# An antibody Fv against a fungal SH3 domain-containing protein

The surface this antibody comes to cover spans helices, strands and loops, and mixes charged side chains with hydrophobic ones. It belongs to an SH3 domain-containing protein from Sphaerosporella brunnea. Every structure and binding outcome here is computed, and none is measured.

Target: MTDLAINTNSLFKASLQRLLAELEFLHANGLVTDEAHATIQQGLARSREKLQIVKFVVTCAFAHTKKGEAELEVAKGQVLEVLDDHNKHWFMGRVRGGDGKVGWAPKNKFRTGE

Starting Fv: VH: QVQLQHSGGGLEQPGGSLRISCAASGFTVEYYAMSWVRQAPGKGLQWVSTISSYEGSTHYADSVRGRFTVSRDTSKNMVYLQMNSLRVEDTALYYCVKRSAGLAFWGQGTLVTVSS VL: DIQMTQSPATLSVSPGETVTLSCRASQSIGSILAWYRHKAGQAPMILVSGASTRASGAPARFSGSGYGTEFTLTITSLQSEDFAVYYCLQTLQYPFTFGQGTKVEVK

A model of the two together, with the target as the first chain:
Amino acid sequence: MTDLAINTNSLFKASLQRLLAELEFLHANGLVTDEAHATIQQGLARSREKLQIVKFVVTCAFAHTKKGEAELEVAKGQVLEVLDDHNKHWFMGRVRGGDGKVGWAPKNKFRTGE
Amino acid sequence: QVQLQHSGGGLEQPGGSLRISCAASGFTVEYYAMSWVRQAPGKGLQWVSTISSYEGSTHYADSVRGRFTVSRDTSKNMVYLQMNSLRVEDTALYYCVKRSAGLAFWGQGTLVTVSS
Amino acid sequence: DIQMTQSPATLSVSPGETVTLSCRASQSIGSILAWYRHKAGQAPMILVSGASTRASGAPARFSGSGYGTEFTLTITSLQSEDFAVYYCLQTLQYPFTFGQGTKVEVK
């Protein structure tokens, strides 16, 4: 990832945090109804998820059938957005265009430069 | 429909540690500030800590700062209070509270007793 | 820190009476004041938020007023469940602070 791409994600994340702080303040002081607050939070849920830093993307070369709720089901050709790669054998990420679930997928199922 | 279910209270010695928990149902805990409030025997209500709906924003009463840590697990819809370096004066009934306008929705509380 | 002072400390009254409880803030908190009823063995119940907005589920006999540093809670026609301790709370700034409480007891 380039330094510009990292800075852009940081700017968007900071902007979302400020928005959430202002929403919390207005709601806590009765200036946003409980219903409106819930609706706004639901509308922001996708942005919260997307602004988890995506380090890089990898393409599934061999399907992976999940063996527990912490794992992702990944089909050949699907793209994984990698959020964490510190584990030696597993990516933590989410399937691009999927249901947004974050989970573990085995690194050996993907085409990587490693 | 909003419910806050407490767990994890009990007896501990001074200097010890204890984690108390609050399970939320009827709302998404990630969307709200969540507070801990306590009442020591024979005393009034005291605010302890708040975790805001946004990352990295936690607040503590002076009497617990550095010893207590508020946190949450959004996948389990849970709020936690980790209490370290416990003192006798931390003995209290601890309430988990969902913030709305004011501290609007309260759990039934869990008792923490710190004695030798 | 903002100190909240309630008066009186104890109020002895008969069922059906109308009472007024007071709360003073050591500095202006605007309208960022809530009132709670706390019956022994139960969780506190919010009665009023924003100094004067009756909370959802709070009985209509409760009303709040005030702005700045002086606030009141009025309870018309006291019921048996109203014999309890009442707290005011400011949430304008950290640390959030309660008043010391007013105990309303039967005469």
């Amino acid at each position: 990832m380039t330094d510009l791409a990292i800075n852009t994600n940081s700017l968007f994340k900071a902007s979302l945090q400020r928005l959430l702080a202002e929403l919390e303040f207005l709601h806590a002081n009765g200036l946003v109804t409980d219903e409106a607050h819930a609706t706004i939070q639901q509308g922001l849920a996708r942005s919260r998820e997307k602004l988890q830093i995506v380090k890089f993307v990898v393409t599934c070369a061999f399907a992976h059938t999940k063996k527990g709720e912490a794992e992702l089901e990944v089909a050949k050709g699907q793209v994984l957005e990698v959020l964490d790669d510190h584990n030696k054998h597993w990516f933590m990420g989410r399937v691009r265009g999927g249901d947004g679930k974050v989970g573990w997928a085995p690194k050996n199922k993907f085409r990587t430069g490693e | 429909q909003v419910q806050l279910q407490h767990s994890g209270g009990g007896l501990e010695q001074p200097g010890g540690s204890l984690r108390i928990s609050c399970a939320a149902s009827g709302f998404t805990v990630e969307y709200y500030a969540m507070s801990w409030v306590r009442q020591a025997p024979g005393k009034g209500l005291q605010w302890v800590s708040t975790i805001s709906s946004y990352e990295g924003s936690t607040h503590y009463a002076d009497s617990v700062r550095g010893r207590f840590t508020v946190s949450r697990d959004t996948s389990k819809n849970m709020v936690y209070l980790q209490m370290n370096s416990l003192r006798v004066e931390d003995t209290a009934l601890y309430y988990c509270v969902k913030r709305s306008a004011g501290l609007a929705f309260w759990g039934q509380g869990t008792l923490v007793t710190v004695s030798s | 820190d903002i100190q909240m002072t309630q008066s009186p400390a104890t109020l002895s009254v008969s069922p059906g009476e109308t009472v007024t409880l007071s709360c003073r803030a050591s500095q202006s908190i605007g309208s960022i004041l809530a009132w709670y009823r706390h019956k022994a063995g139960q969780a506190p119940m919010i009665l009023v938020s924003g100094a004067s907005t009756r909370a959802s589920g709070a009985p209509a006999r409760f009303s709040g007023s005030g702005y700045g540093t002086e606030f009141t809670l009025t309870i018309t026609s006291l019921q048996s469940e109203d014999f309890a301790v009442y707290y005011c709370l400011q949430t304008l700034q950290y640390p959030f602070t309660f008043g010391q409480g007013t105990k309303v007891e039967v005469k």

Numbering runs sequentially along each chain rather than following an antibody scheme. Binder residues carry VH or VL, and unprefixed residues are the target's.

## The CDR-H2 and CDR-H3 loops

The first mutant changes S to P at position 53 of VH, and predicted binding falls below that of the starting design. Neither has a reliable placement on the target, so contacts cannot explain the difference.

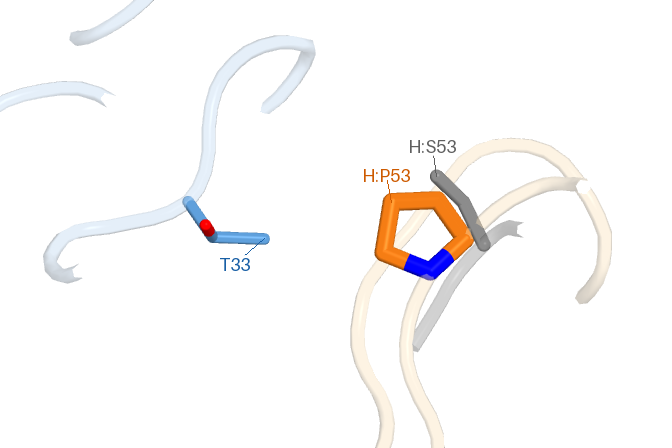
VH S to P at position 53 near T33, designs superposed, with the old side chain gray, the new orange and target residues blue. In every panel, a dashed line is a polar contact in that particular model; the discussion ignores those that don't recur across predictions.

Next come four VH substitutions: S to Y at position 53, Y to N at 54, R to V at 99 and S to D at 100. The result is a looser predicted binder than the start, again without a dependable pose to interpret.

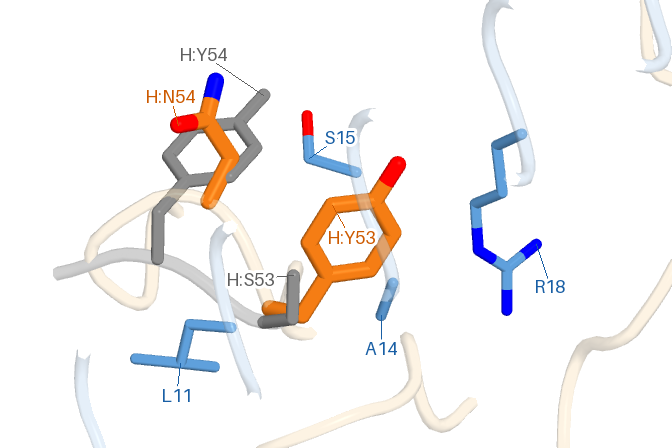
VH S to Y at position 53 and Y to N at 54, designs superposed, with L11, A14, S15 and R18.

The VH mutant with S to V at position 52 should bind less strongly than the start. Its placement is also uncertain, leaving the cause open.

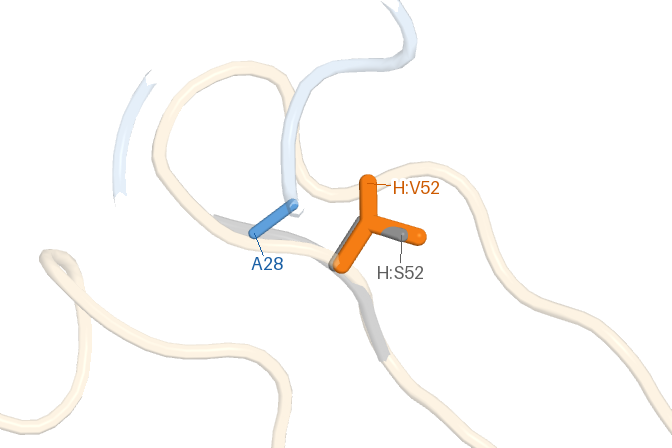
VH S to V at position 52, designs superposed, with A28.

With S to P at position 52 of VH, the prediction is a gain over the start. A credible pose emerges, with the proline just grazing E24. So light a contact suggests that proline acts by restricting the shape of CDR-H2. This becomes the best design so far.

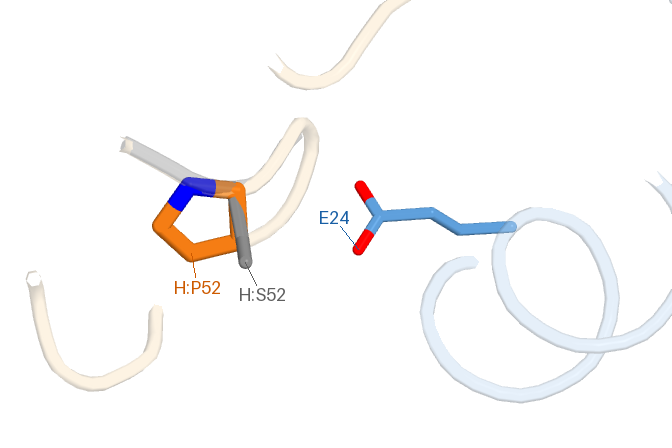
VH S to P at position 52, designs superposed, with E24.

## The helical face around H27 and Q41

Combining Y to F at position 32 and R to V at 99 in VH gives a tighter predicted binder, and both are kept. In CDR-H1, VH F32 retains H27 and trades H37 for D34 and A38, while VH V99 rests against A28 as the arginine did. VH E30 switches its salt bridge from R48 to K55 and hydrogen-bonds to H86. VH Y31 gains A38 but loses a backbone hydrogen bond to Q41. Shedding a hydroxyl and a charge may ease burial, though neither substitution can be credited alone.

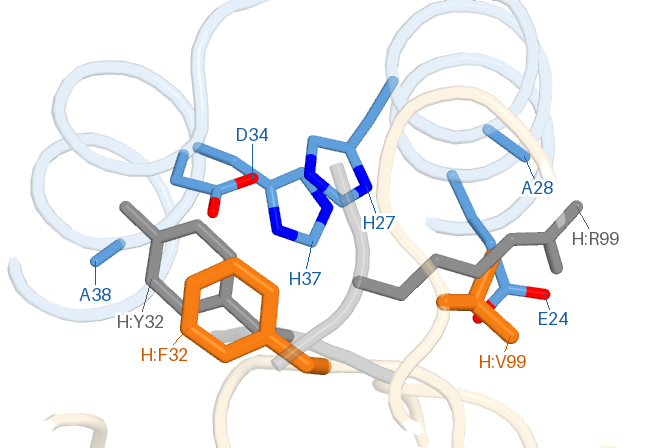
VH Y to F at position 32 and R to V at 99, with H27, A28, D34, H37 and A38.

Retried in this background, the VH mutant with S to P at position 53 should bind far less strongly than the best design so far. The serine hydrogen-bonds to E24 and Q41 through backbone and side chain; with proline, no reliable pose remains. The ring may force a backbone shape this position cannot accommodate.

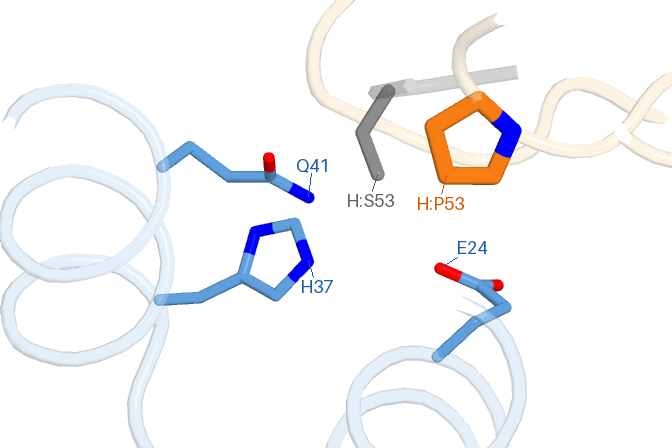
VH S to P at position 53, with E24, H37 and Q41.

## From L20 to K55 and the flanking contacts

For P to S at position 52, Y to F at 54, E to F at 55 and G to A at 102, all in VH, the prediction is a loss in binding. VH S52 hydrogen-bonds to E24, both phenylalanines touch L16 and L20, and VH A102 keeps the backbone bond to A28. However, position 55 gives up its R48 salt bridge and its packing on V54 and K55. The new hydrophobic contacts may not repay those losses or the removal of proline.

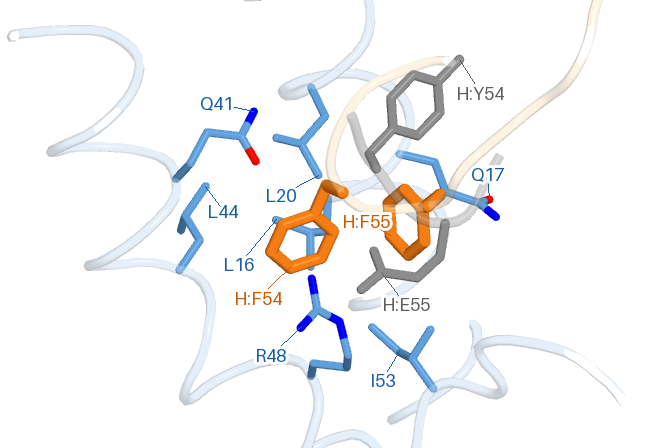
VH Y to F at position 54 and E to F at 55, with L16, Q17, L20, R48 and I53.

Another mutant changes VH Y to W at position 31, F to W at 32, E to I at 55 and S to N at 100. It is predicted to bind much more loosely and has no trustworthy pose. The original aromatics fit against the helix around A38, and VH S100 hydrogen-bonds to D34. Two tryptophans could crowd that surface, but the cause is not isolated.

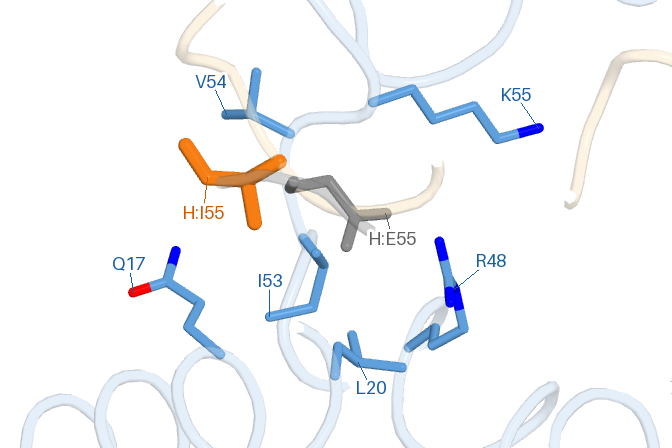
VH E to I at position 55, with Q17, L20, R48, I53, V54 and K55.

The VH mutant with Y to T at position 54 and G to R at 102 should bind less well than the best design so far. Threonine keeps L20 but no longer reaches A21 or E24, and VH E55 loses its R48 salt bridge. The backbone hydrogen bond from position 102 to A28 also disappears, perhaps because a long arginine displaces CDR-H3.

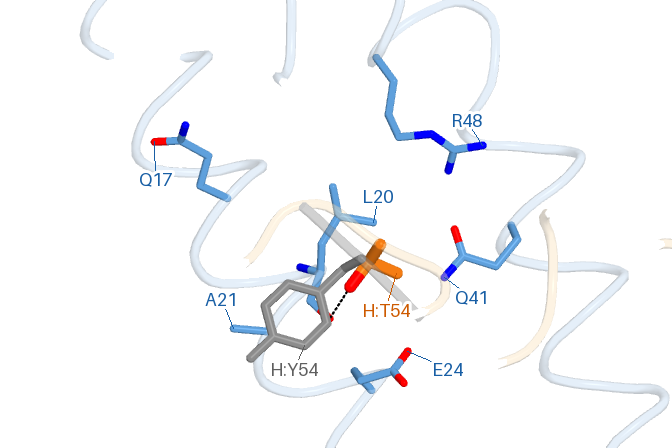
VH Y to T at position 54, with L20, A21 and E24.

Changing VH E to H at position 30, F to D at 32, S to A at 100 and A to V at 101 brings a large predicted loss, with no dependable pose. The substitutions remove the groups that pair with K55 and D34, and enlarge a residue that skims H27, A28 and G30. Replacing the aromatic with an acid near D34 could also add repulsion.

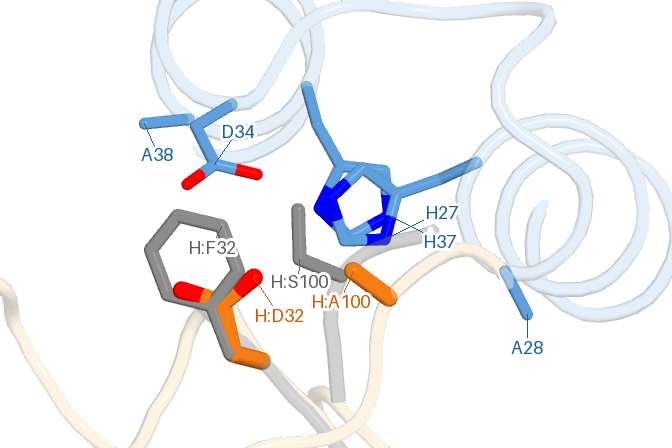
VH F to D at position 32 and S to A at 100, designs superposed, with H27, A28, D34, H37 and A38.

## CDR-H2 between the helices and the strand

The single substitution S to V at position 53 of VH yields a far tighter predicted binder and is carried forward. Valine gives up the hydrogen bonds to E24 and Q41 and simply packs against Q41. Nearby, VH E55 releases R48, I53 and K55, while VH E30 adds packing on K55. These contacts do not fully explain so large a gain. Serine's bonds are evidently dispensable, and a compact nonpolar group may seat the loop better.

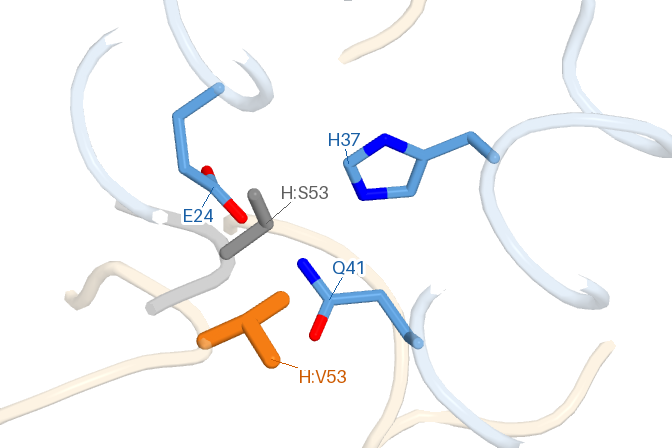
VH S to V at position 53, with E24, H37 and Q41.

The VH mutant with P to W at position 52 should bind far less strongly than the best design so far. Proline only brushes E24, and tryptophan leaves no convincing pose, probably because its bulky rings do not fit.

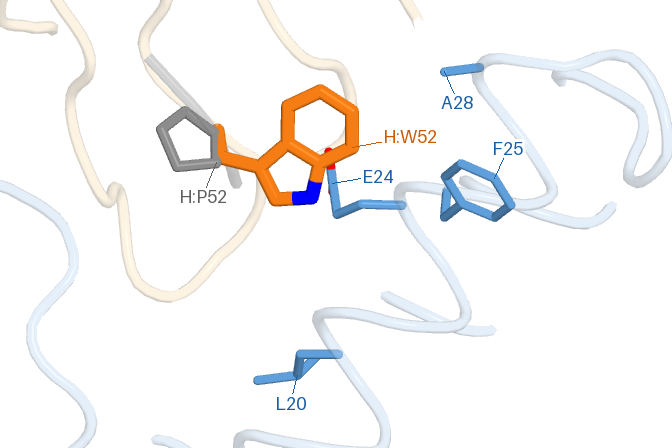
VH P to W at position 52, designs superposed, with L20, E24, F25 and A28.

For Y to I at position 54, E to L at 55, G to E at 56 and S to G at 57 in VH, the prediction is a gain, and all four are kept. VH I54 adds Q17 and I53 to the existing L20 contact. VH L55 extends backbone pairing from V54 to K55 and packs on V54, F56 and V57, whose nonpolar side chains suit leucine. VH E56 hydrogen-bonds to Q17, where glycine made no lasting contact, and position 57 still makes none. The gain belongs to the group.

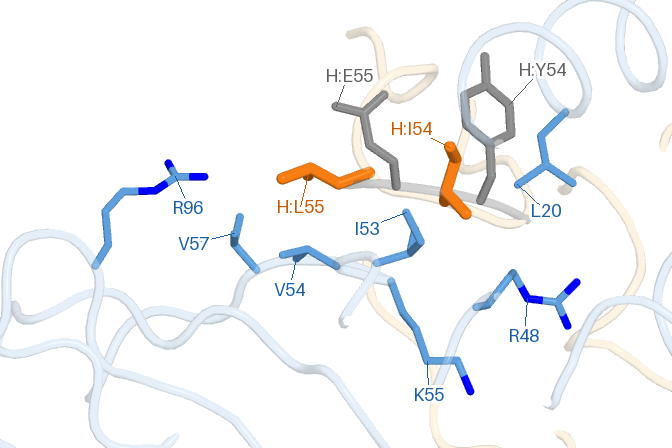
VH Y to I at position 54 and E to L at 55, with L20, I53, V54, K55 and V57.

Changing VH L to I at position 55 and E to H at 56 produces a looser predicted binder. Isoleucine keeps leucine's contacts, while histidine touches Q17 without the hydrogen bond. VH I51 also loses F56, VH V53 loses R48, and VH D73 approaches the like-charged D85. Either the missing bond or isoleucine's different branching could be responsible.

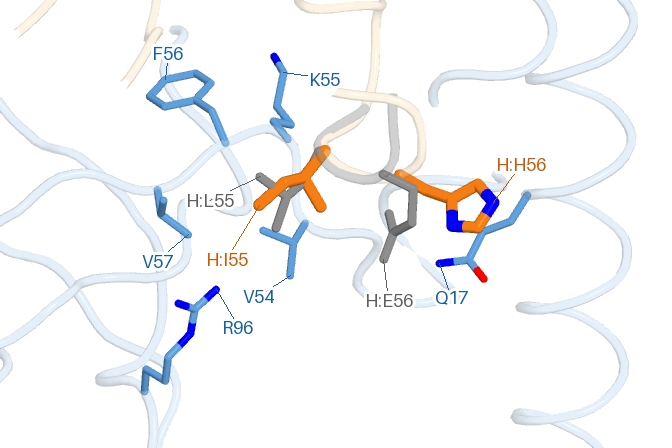
VH L to I at position 55 and E to H at 56, with Q17, V54, K55, F56 and V57.

The VH mutant with P to L at position 52 should bind about as well as the best design so far, which keeps its proline. Both residues pack on E24, suggesting that this version of the loop can do without the ring.

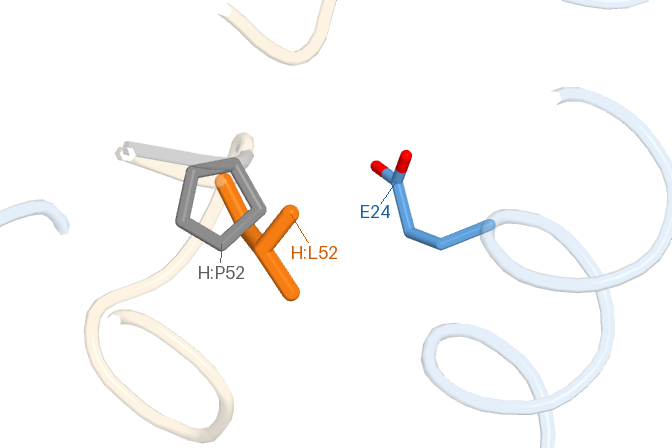
VH P to L at position 52, with E24.

## The whole interface

The best design overall carries VH F32, P52, V53, I54, L55, E56, G57 and V99. It has a confidently modelled interface and is predicted to bind far better than the start.

Final Fv: VH: QVQLQHSGGGLEQPGGSLRISCAASGFTVEYFAMSWVRQAPGKGLQWVSTIPVILEGTHYADSVRGRFTVSRDTSKNMVYLQMNSLRVEDTALYYCVKVSAGLAFWGQGTLVTVSS VL: DIQMTQSPATLSVSPGETVTLSCRASQSIGSILAWYRHKAGQAPMILVSGASTRASGAPARFSGSGYGTEFTLTITSLQSEDFAVYYCLQTLQYPFTFGQGTKVEVK

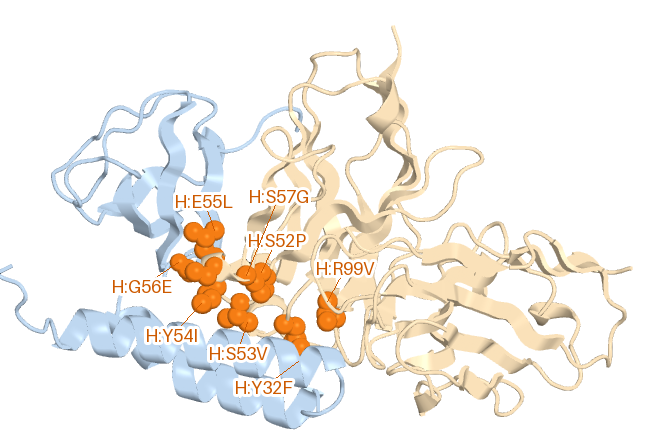
The final complex, with the target pale blue, the binder pale orange and side chains that differ from the start as orange spheres.

The predictions favor an interface carried by VH, with VL contributing only VL I32 against F25. In CDR-H2, they favor proline or leucine at position 52 beside E24, and valine at 53 against Q41 and R48. Aliphatic residues at 54 and 55 cover L20, I53 and the strand through V57, while glutamate at 56 bonds to Q17.

Around these, the favored design has VH E30 paired with K55, and aromatics at VH 31 and 32 against the helix around A38. VH K98 and S100 engage D34, and VH V99 and G102 meet A28. The framework adds packing on F56 and a salt bridge from VH D73 to K107.

The clearest things to avoid are tryptophan at VH 52 and proline at VH 53. The predictions also argue against valine at VH 52 in the starting loop and, only through combined substitutions, against enlarging the CDR-H1 aromatics, an acid at VH 32 or arginine at VH 102.